Biochemist: The target is an FCD domain-containing protein from Paenibacillus foliorum, with this sequence: MFVTPMSLKDLNELFELCIHLETLVVEKAATLIPEQELLQIKERMDSFSKVKPVSDSEFLQYVFEMNELLHGVTLQYCGNDMLQNVVCGFIERIQSYLVFLQKNMNIDHSQLEWEENAQILHHLMQGNVQEASRALRLHLQNSLERTKIYFHEAFLFCD

The starting design is a 63-residue minibinder: SRSEAIEFFREMLEFWERRLERSEERLERAGDNPARARYLRFLIRTARTHIRIYREMLAELAR

Predicted structure:
Amino acid sequence: MFVTPMSLKDLNELFELCIHLETLVVEKAATLIPEQELLQIKERMDSFSKVKPVSDSEFLQYVFEMNELLHGVTLQYCGNDMLQNVVCGFIERIQSYLVFLQKNMNIDHSQLEWEENAQILHHLMQGNVQEASRALRLHLQNSLERTKIYFHEAFLFCD
Amino acid sequence: SRSEAIEFFREMLEFWERRLERSEERLERAGDNPARARYLRFLIRTARTHIRIYREMLAELAR
């Protein structure tokens, strides 16, 4: 017996705001992030790729760590404290909702999240601000679609 | 299965407990970097939320 904190309508509205605001975060931060910090994230990502297949929870943990590193570097360098606070607040709300759906995630879905984050990092490292923004937007759109699937599975099949 | 769910939530709980501890340590070392401190405080709140919810889920499954 547990109630999720938001409806599907709330989820759609929240992602709509996040897509615009996180795109703005990336655009403001992309040329300000020290190359060394991006290299450190890349090294961490490469070290995870050398690991043999892992459990669903372990792979999800890698995805969470990668998300934290990427969000951290863009939010810290976006140059707008209010934007940082607002976006972090939206991410908190989304994550608190997703925690109830995480059992429905599997390695295939975690792999897609991983690959999408890798694309964002790649474009940031190349200095391609517009491509990083597009990769982020696509990632958030795909993440919303996957979350909707988890939502329907959780409530239709009692998982 | 129920046992697979318990194992999953236990592993995720341990993950978030380690993330909380690490974030608290990093916040202590953040110095005069307000943007980093704000981000670390966000990570701490996130970890605490996950820890609370996973503990509740595990308690319900322990019956």
């Amino acid at each position: 017996m547990f109630v999720t904190p938001m409806s599907l309508k709330d989820l759609n509205e929240l992602f709509e705001l996040c897509i615009h605001l996180e795109t703005l975060v990336v655009e403001k931060a992309a040329t300000l992030i020290p190359e060394q910090e991006l290299l450190q994230i890349k090294e961490r990502m490469d070290s995870f790729s050398k690991v043999k297949p892992v459990s669903d929870s372990e792979f999800l943990q890698y995805v969470f760590e990668m998300n934290e590193l990427l969000h951290g570097v863009t939010l810290q360098y976006c140059g707008n404290d209010m934007l940082q606070n607002v976006v972090c607040g939206f991410i908190e709300r989304i994550q608190s909702y997703l925690v109830f759906l995480q059992k429905n995630m599997n390695i295939d879905h975690s792999q897609l999240e991983w690959e999408e984050n890798a694309q964002i990092l790649h474009h940031l490292m190349q200095g391609n601000v517009q491509e990083a923004s597009r990769a982020l937007r696509l990632h958030l759109q795909n993440s919303l679609e996957r979350t909707k699937i988890y939502f329907h599975e959780a409530f239709l099949f009692c998982d | 299965s129920r046992s697979e769910a318990i194992e999953f939530f236990r592993e995720m709980l341990e993950f978030w407990e380690r993330r909380l501890e690490r974030s608290e340590e990093r916040l202590e070392r953040a110095g005069d970097n307000p943007a980093r401190a704000r981000y670390l405080r966000f990570l701490i709140r996130t970890a605490r939320t996950h820890i609370r919810i996973y503990r509740e889920m595990l308690a319900e499954l322990a019956r």

How does it sit on the target?

Structural biologist: However plausible they sound, all the structures and binding effects here are computed, not measured. The binder lays two helices against a largely helical surface. On the first, Phe8, Met12, Phe15 and Trp16 cover the area around target Leu60 and Phe64, while Arg19 pairs with target Glu68. On the second, Arg38 pairs with target Asp81, Tyr39 lies over target Gly72, and Phe42 meets target Cys88 and Ile91. Farther along, the binder's His50, Ile53 and Tyr54 gather around target Val99.

Biochemist: With that as the parent, what does swapping binder His50 to Tyr do?

Structural biologist: Predicted binding is essentially unchanged. Histidine rests against target Gln95 and Val99, whereas tyrosine keeps only Val99. Elsewhere, binder Arg19 stays against target Glu68 but loses its salt bridge. The starting design remains the parent.

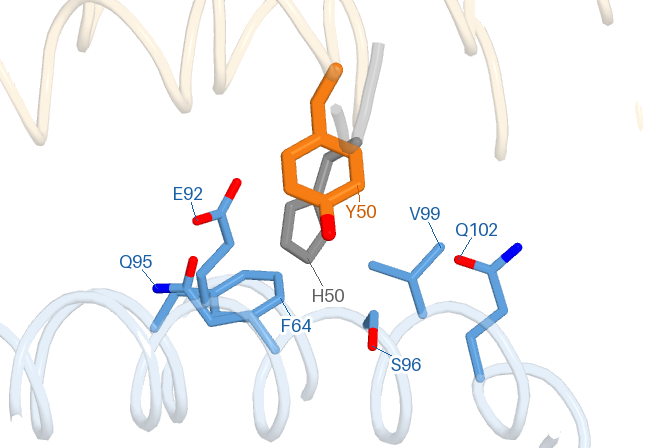
His50 to Tyr near target Gln95 and Val99, with the old side chain gray, the new one orange and target residues blue. These views use one predicted model apiece and draw its polar contacts as dashes; the description keeps to bonds found in a majority of the models.

Biochemist: What about Thr49 to Leu together with His50 to Tyr?

Structural biologist: The modelled interface improves, and this variant becomes the parent. Thr49 only grazes target Ser96, but leucine settles against target Gln95. Tyr50 now touches target Gln95, Val99 and Gln102, hydrogen bonding to both glutamines. Since tyrosine alone makes little difference, I infer that leucine matters, through its own nonpolar contact or by helping seat the neighboring ring.

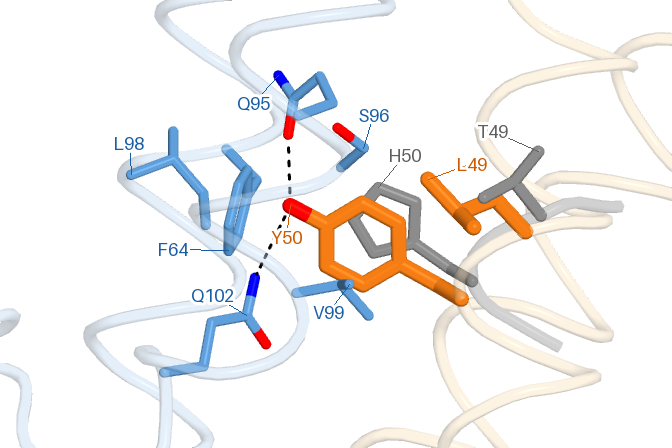
Thr49 to Leu and His50 to Tyr, with target Gln95, Val99 and Gln102.

Biochemist: On the first helix, how do Glu11 to Leu and Phe15 to Glu fare?

Structural biologist: Predicted binding is sharply reduced, so neither is kept. Leucine cannot make Glu11's hydrogen bonds to target Ser55 and Ser57. Glu15 still reaches target Gln61 but gives up the ring's contact with target Phe64. Both the missing bonds and a charge beside an aromatic patch could contribute.

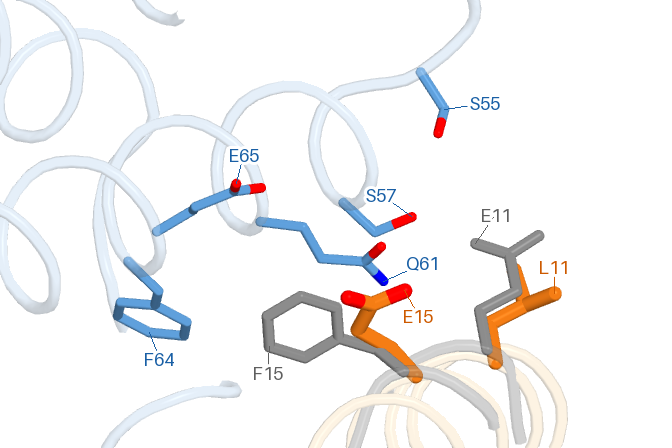
Glu11 to Leu and Phe15 to Glu, with target Ser55, Ser57, Gln61 and Phe64.

Biochemist: And Arg38 to Val, on the second helix?

Structural biologist: That swap is computed to be strongly unfavorable. Arginine forms a salt bridge with target Asp81 and a hydrogen bond with target Gln84, while valine merely leans on Gln84. A short, uncharged side chain probably leaves this acidic, polar spot without a suitable partner.

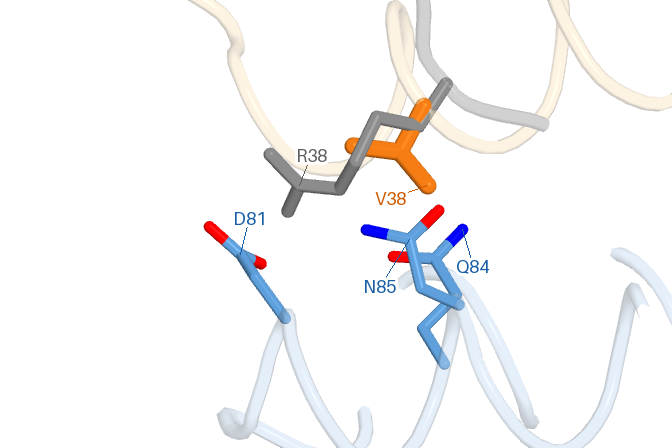
Arg38 to Val beside target Asp81 and Gln84.

Biochemist: What happens with Ala35 to Leu, a turn away?

Structural biologist: The modelled interface deteriorates. Alanine touches target Gln76 and bonds through its backbone to target Gln84. Leucine retains both interactions and also reaches target Gly79 and Asp81. Far away, however, binder Phe8 and Phe9 come off target Lys103, so the added bulk may shift how the whole binder sits.

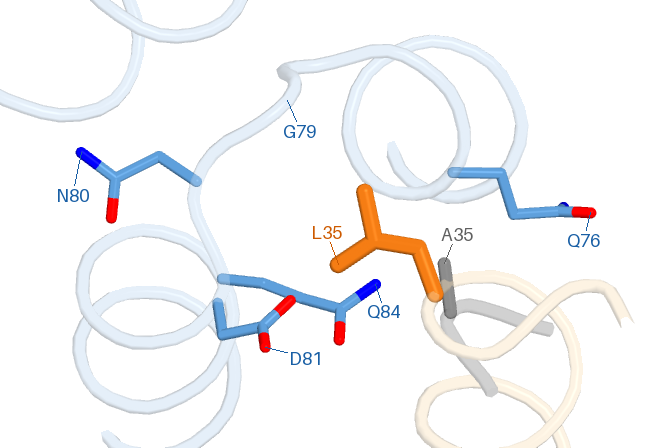
Ala35 to Leu among target Gln76, Gly79, Asp81 and Gln84.

Biochemist: How does Trp16 to Phe compare with the parent?

Structural biologist: It leaves predicted binding about the same, and tryptophan stays. Either ring lies against target Phe64, suggesting that the smaller aromatic is enough here. Binder Tyr54 loses its hydrogen bond to target Gln102 at no evident cost.

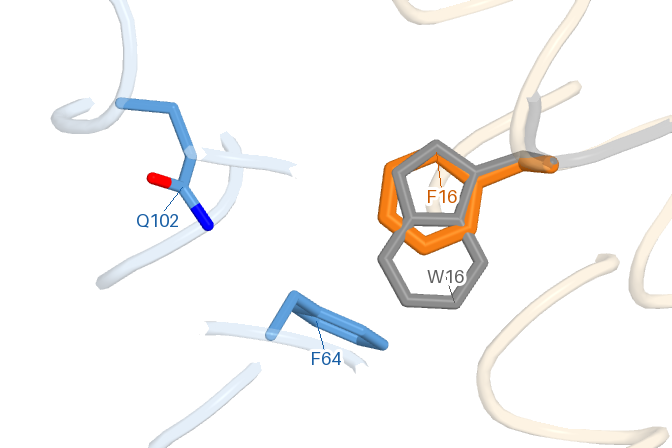
Trp16 to Phe, with target Phe64 and Gln102.

Biochemist: What does Tyr54 to Met do?

Structural biologist: The swap is computed to be roughly neutral and is not carried forward. Tyrosine touches target Val99 and hydrogen bonds to target Gln102, whereas methionine simply rests against Gln102. Binder Tyr50 also loses its bond to that glutamine. The ring at position 54 appears dispensable.

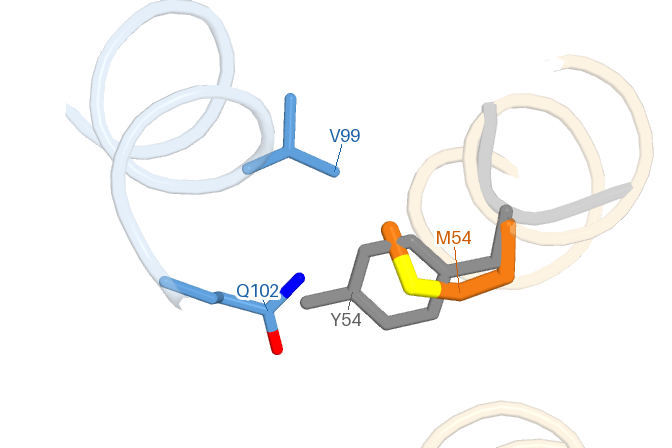
Tyr54 to Met beside target Val99 and Gln102.

Biochemist: And the variant combining Phe15 to Thr with Leu43 to Tyr?

Structural biologist: Here the modelled interface deteriorates badly. Threonine keeps contact with target Gln61 but not target Phe64, while Tyr43 sits against target Glu68 as leucine does. Binder Arg19 also loses its salt bridge to that glutamate. Both variants lacking Phe15 fare poorly, which points toward its ring, though neither isolates it.

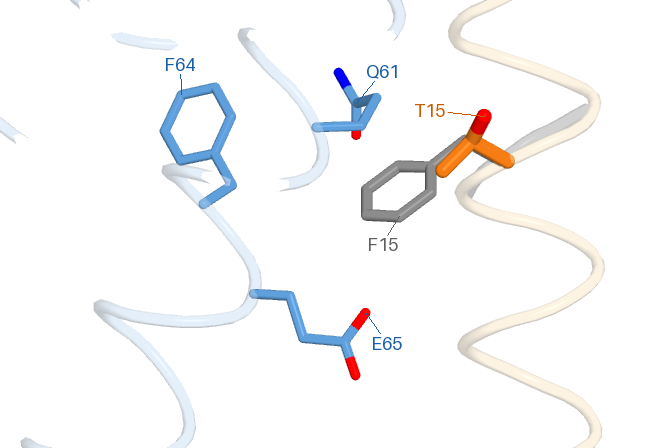
Phe15 to Thr, with target Gln61, Phe64 and Glu65.

Biochemist: What comes of Glu56 to Asp?

Structural biologist: Predicted binding is reduced. Neither side chain holds a lasting contact with the target, so local contacts don't explain it. Elsewhere, binder Thr46 loses its contact with target Gln95, and binder Tyr50 its hydrogen bond to the same residue. Aspartate suits helices less well than glutamate, which might unsettle the second helix.

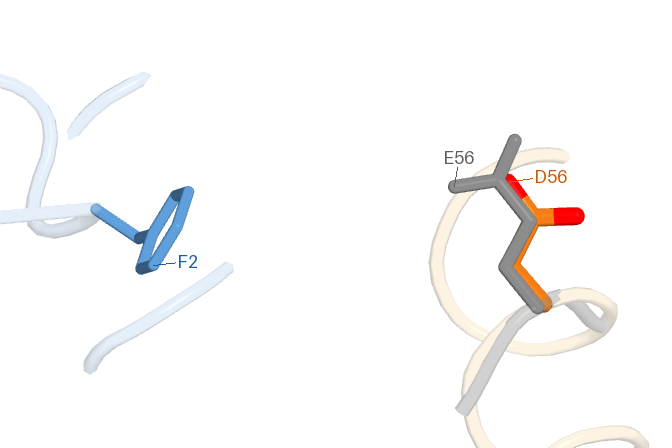
Glu56 to Asp, shown with target Phe2.

Biochemist: How about Tyr54 to Asn?

Structural biologist: Predicted binding is improved, making this the new parent. Asparagine keeps the hydrogen bond to target Gln102 but drops the contact with target Val99, and binder Tyr50 stops bonding to that glutamine. Those losses don't account for a gain. Perhaps a compact amide suits the target's glutamine better than a bulky tyrosine or a nonpolar methionine does.

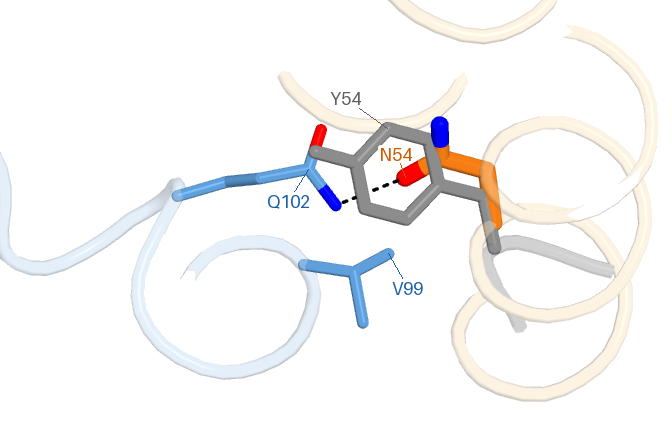
Tyr54 to Asn beside target Val99 and Gln102.

Biochemist: What is the effect of Arg19 to Lys?

Structural biologist: The modelled interface is neither better nor worse, so arginine stays. Arginine pairs with target Glu68, and lysine bridges to both that residue and target Glu65. Meanwhile, binder Tyr39 loses its hydrogen bond to the backbone of target Gly72. Either positive side chain seems to suit this acidic patch.

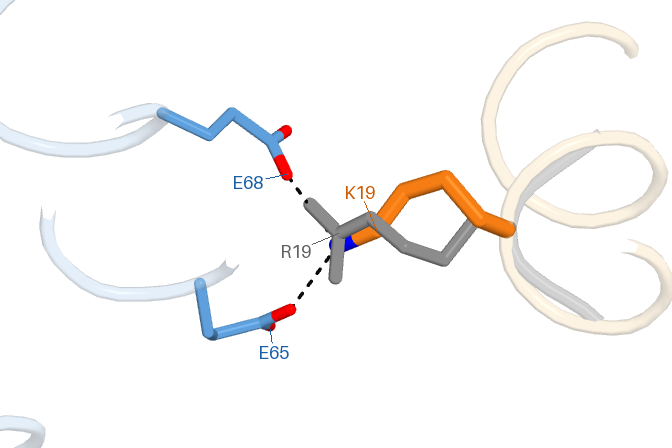
Arg19 to Lys, with target Glu65 and Glu68.

Biochemist: And Phe8 to Thr with Met12 to Gln?

Structural biologist: Together they are computed to be highly unfavorable. In the parent, both residues cover target Ser57 and Leu60, with Phe8 extending to target Gln102 and Lys103, and Met12 to target Gln61 and Phe64. Their replacements hardly reach the target at all. Losing so much nonpolar packing is the likely cause, although I can't divide it between the swaps.

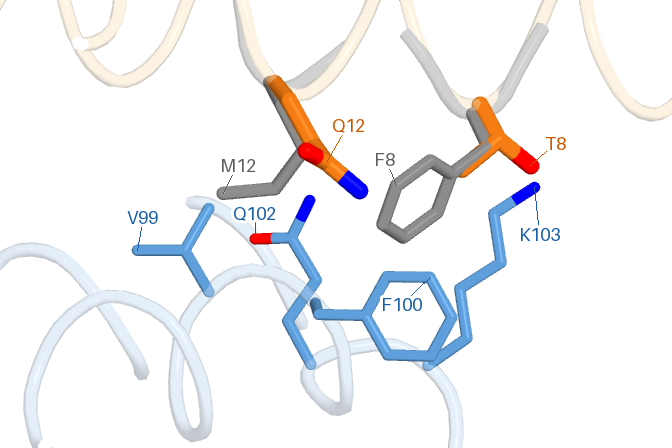
Phe8 to Thr and Met12 to Gln near target Gln102 and Lys103, with the old binder laid onto the new pose.

Biochemist: What about Arg19 to Leu plus Leu49 to Asp?

Structural biologist: The modelled interface deteriorates, and the binder sits differently. Leu19 trades the salt bridge with target Glu68 for contact with target Phe64 and a backbone hydrogen bond to target Gln61. Asp49 finds no consistent partner, where leucine lies against target Gln95 and Val99. Removing a charge from an acidic region and adding one beside a valine could each hurt.

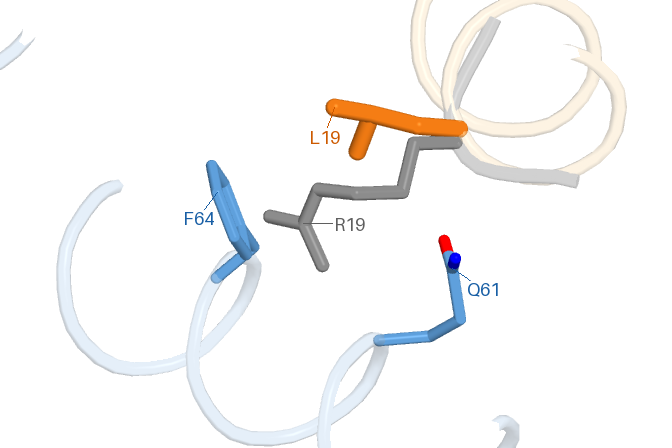
Arg19 to Leu near target Gln61 and Phe64, with the old binder superimposed on the new pose.

Biochemist: How does Phe42 to Met turn out?

Structural biologist: Predicted binding holds about level, and the parent stands. Methionine covers target Cys88, Ile91 and Glu92 just as phenylalanine does, so a sizeable nonpolar side chain seems sufficient. Elsewhere, a salt bridge between binder Arg26 and target Glu68 disappears.

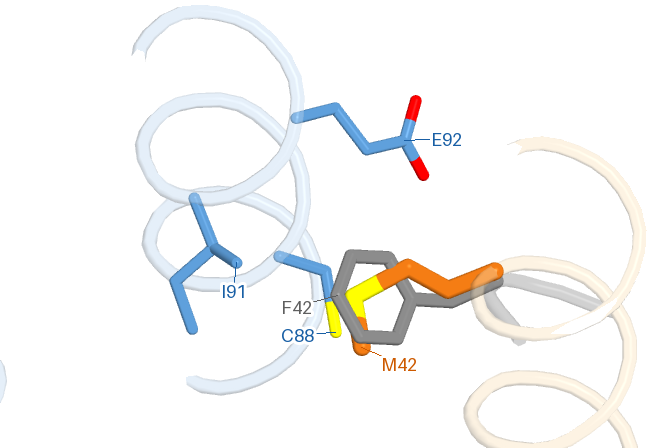
Phe42 to Met against target Cys88, Ile91 and Glu92.

Biochemist: And Glu60 to Gln?

Structural biologist: It is computed to make little difference and isn't kept. Both side chains, near the end of the second helix, only brush target Met1, so the charge probably has little to do there.

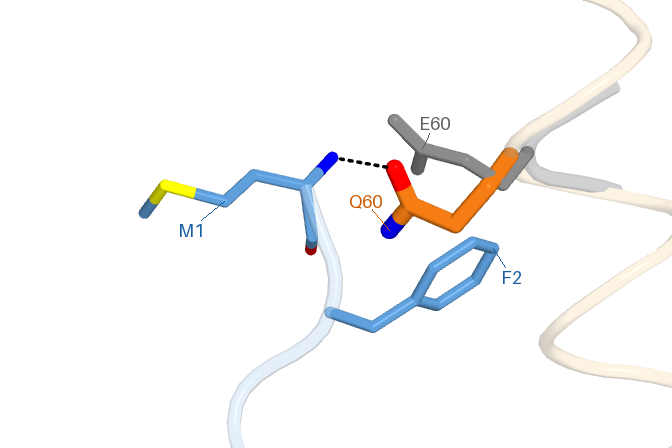
Glu60 to Gln, with target Met1 and Phe2.

Biochemist: What do Ala35 to Tyr and Tyr50 to Leu do together?

Structural biologist: They reduce predicted binding. Tyr35 adds contacts with target Gly79, Asn80 and Asp81, including a hydrogen bond to the glycine's backbone. Leu50, though, only skims the surface, whereas Tyr50 nestles among target Phe64, Gln95, Val99 and Gln102 and bonds to Gln95. Either swap could be responsible, since leucine at position 35 also adds contacts yet is unfavorable alone.

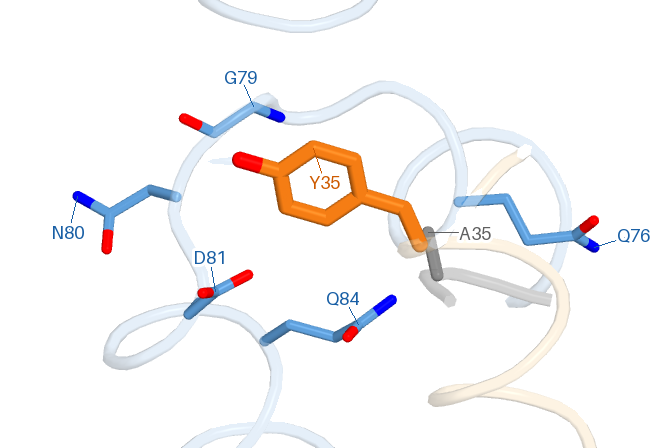
Ala35 to Tyr among target Gln76, Gly79, Asn80 and Asp81.

Biochemist: How about Arg38 to His with Phe42 to Arg?

Structural biologist: That variant is computed to be unfavorable. His38 hydrogen bonds to target Asn85 but lacks the salt bridge to target Asp81. Arg42 also bonds to target Asn85 and pairs with target Glu92, while losing target Ile91. Binder Tyr39 lets go of the backbone at target Glu68 and Gly72. The new polar links apparently don't repay those losses.

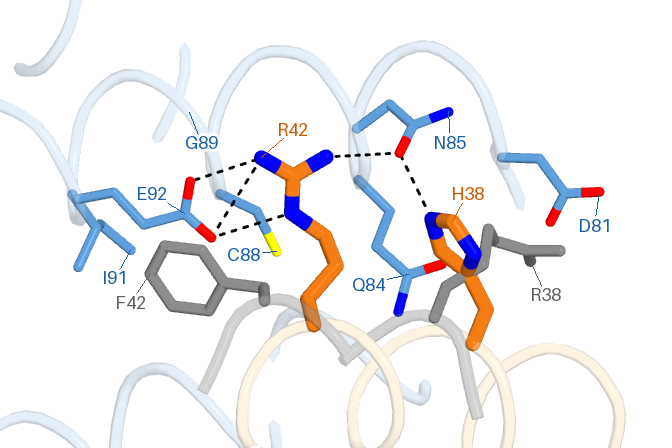
Arg38 to His and Phe42 to Arg, with target Asp81, Asn85, Ile91 and Glu92.

Biochemist: And Glu11 to Asp with Phe42 to Met?

Structural biologist: Predicted binding is practically unchanged, so the parent is retained. Aspartate preserves the hydrogen bond to target Ser57, though it no longer lies snugly against it, and methionine again covers target Cys88, Ile91 and Glu92. Each swap seems to conserve the chemistry its site uses.

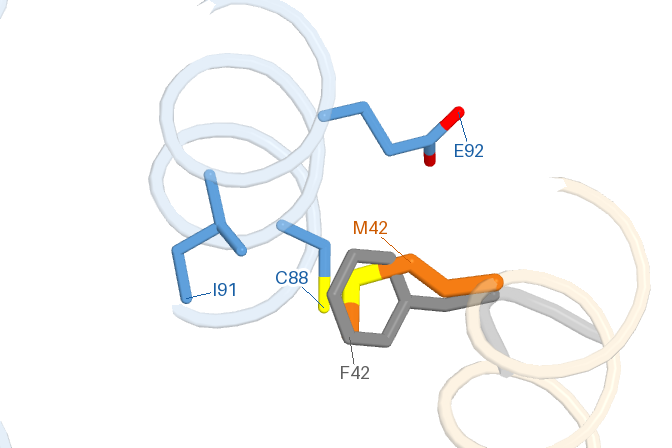
Phe42 to Met, with target Cys88, Ile91 and Glu92.

Biochemist: Which design comes out best overall?

Structural biologist: The one carrying Thr49 to Leu, His50 to Tyr and Tyr54 to Asn. Its predicted binding is improved over the start, and its interface is modelled with confidence. Its sequence is: SRSEAIEFFREMLEFWERRLERSEERLERAGDNPARARYLRFLIRTARLYIRINREMLAELAR

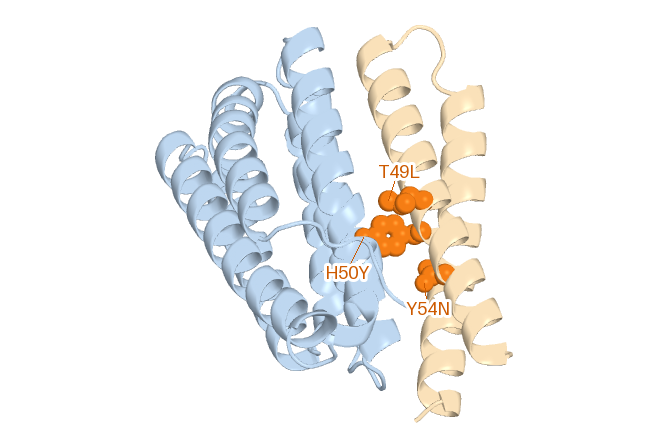
The whole final complex, with the target pale blue, the binder pale orange and the side chains that differ from the start as orange spheres.

Biochemist: So what does this target want from a binder?

Structural biologist: On the binder's first helix, the predictions favor large nonpolar side chains at 8, 12 and 15, around target Leu60 and Phe64, although that evidence comes from paired swaps. They accept tryptophan or phenylalanine at 16, either acidic residue at 11 to bond with target Ser57, and arginine or lysine at 19 facing target Glu68.

On the second helix, they favor a small residue at 35, arginine at 38 for target Asp81, and phenylalanine or methionine at 42 over target Ile91. Binder Tyr39 bonds to the target's backbone, but no variant tests it. The predicted gains come from Leu49 with Tyr50, against target Gln95 and Val99, and from Asn54 beside target Gln102.

The predictions argue against making the nonpolar positions polar, removing Arg38, enlarging Ala35 or shortening Glu56 to aspartate. They also favor preserving the fit along both helices over adding contacts at one spot while others slip away.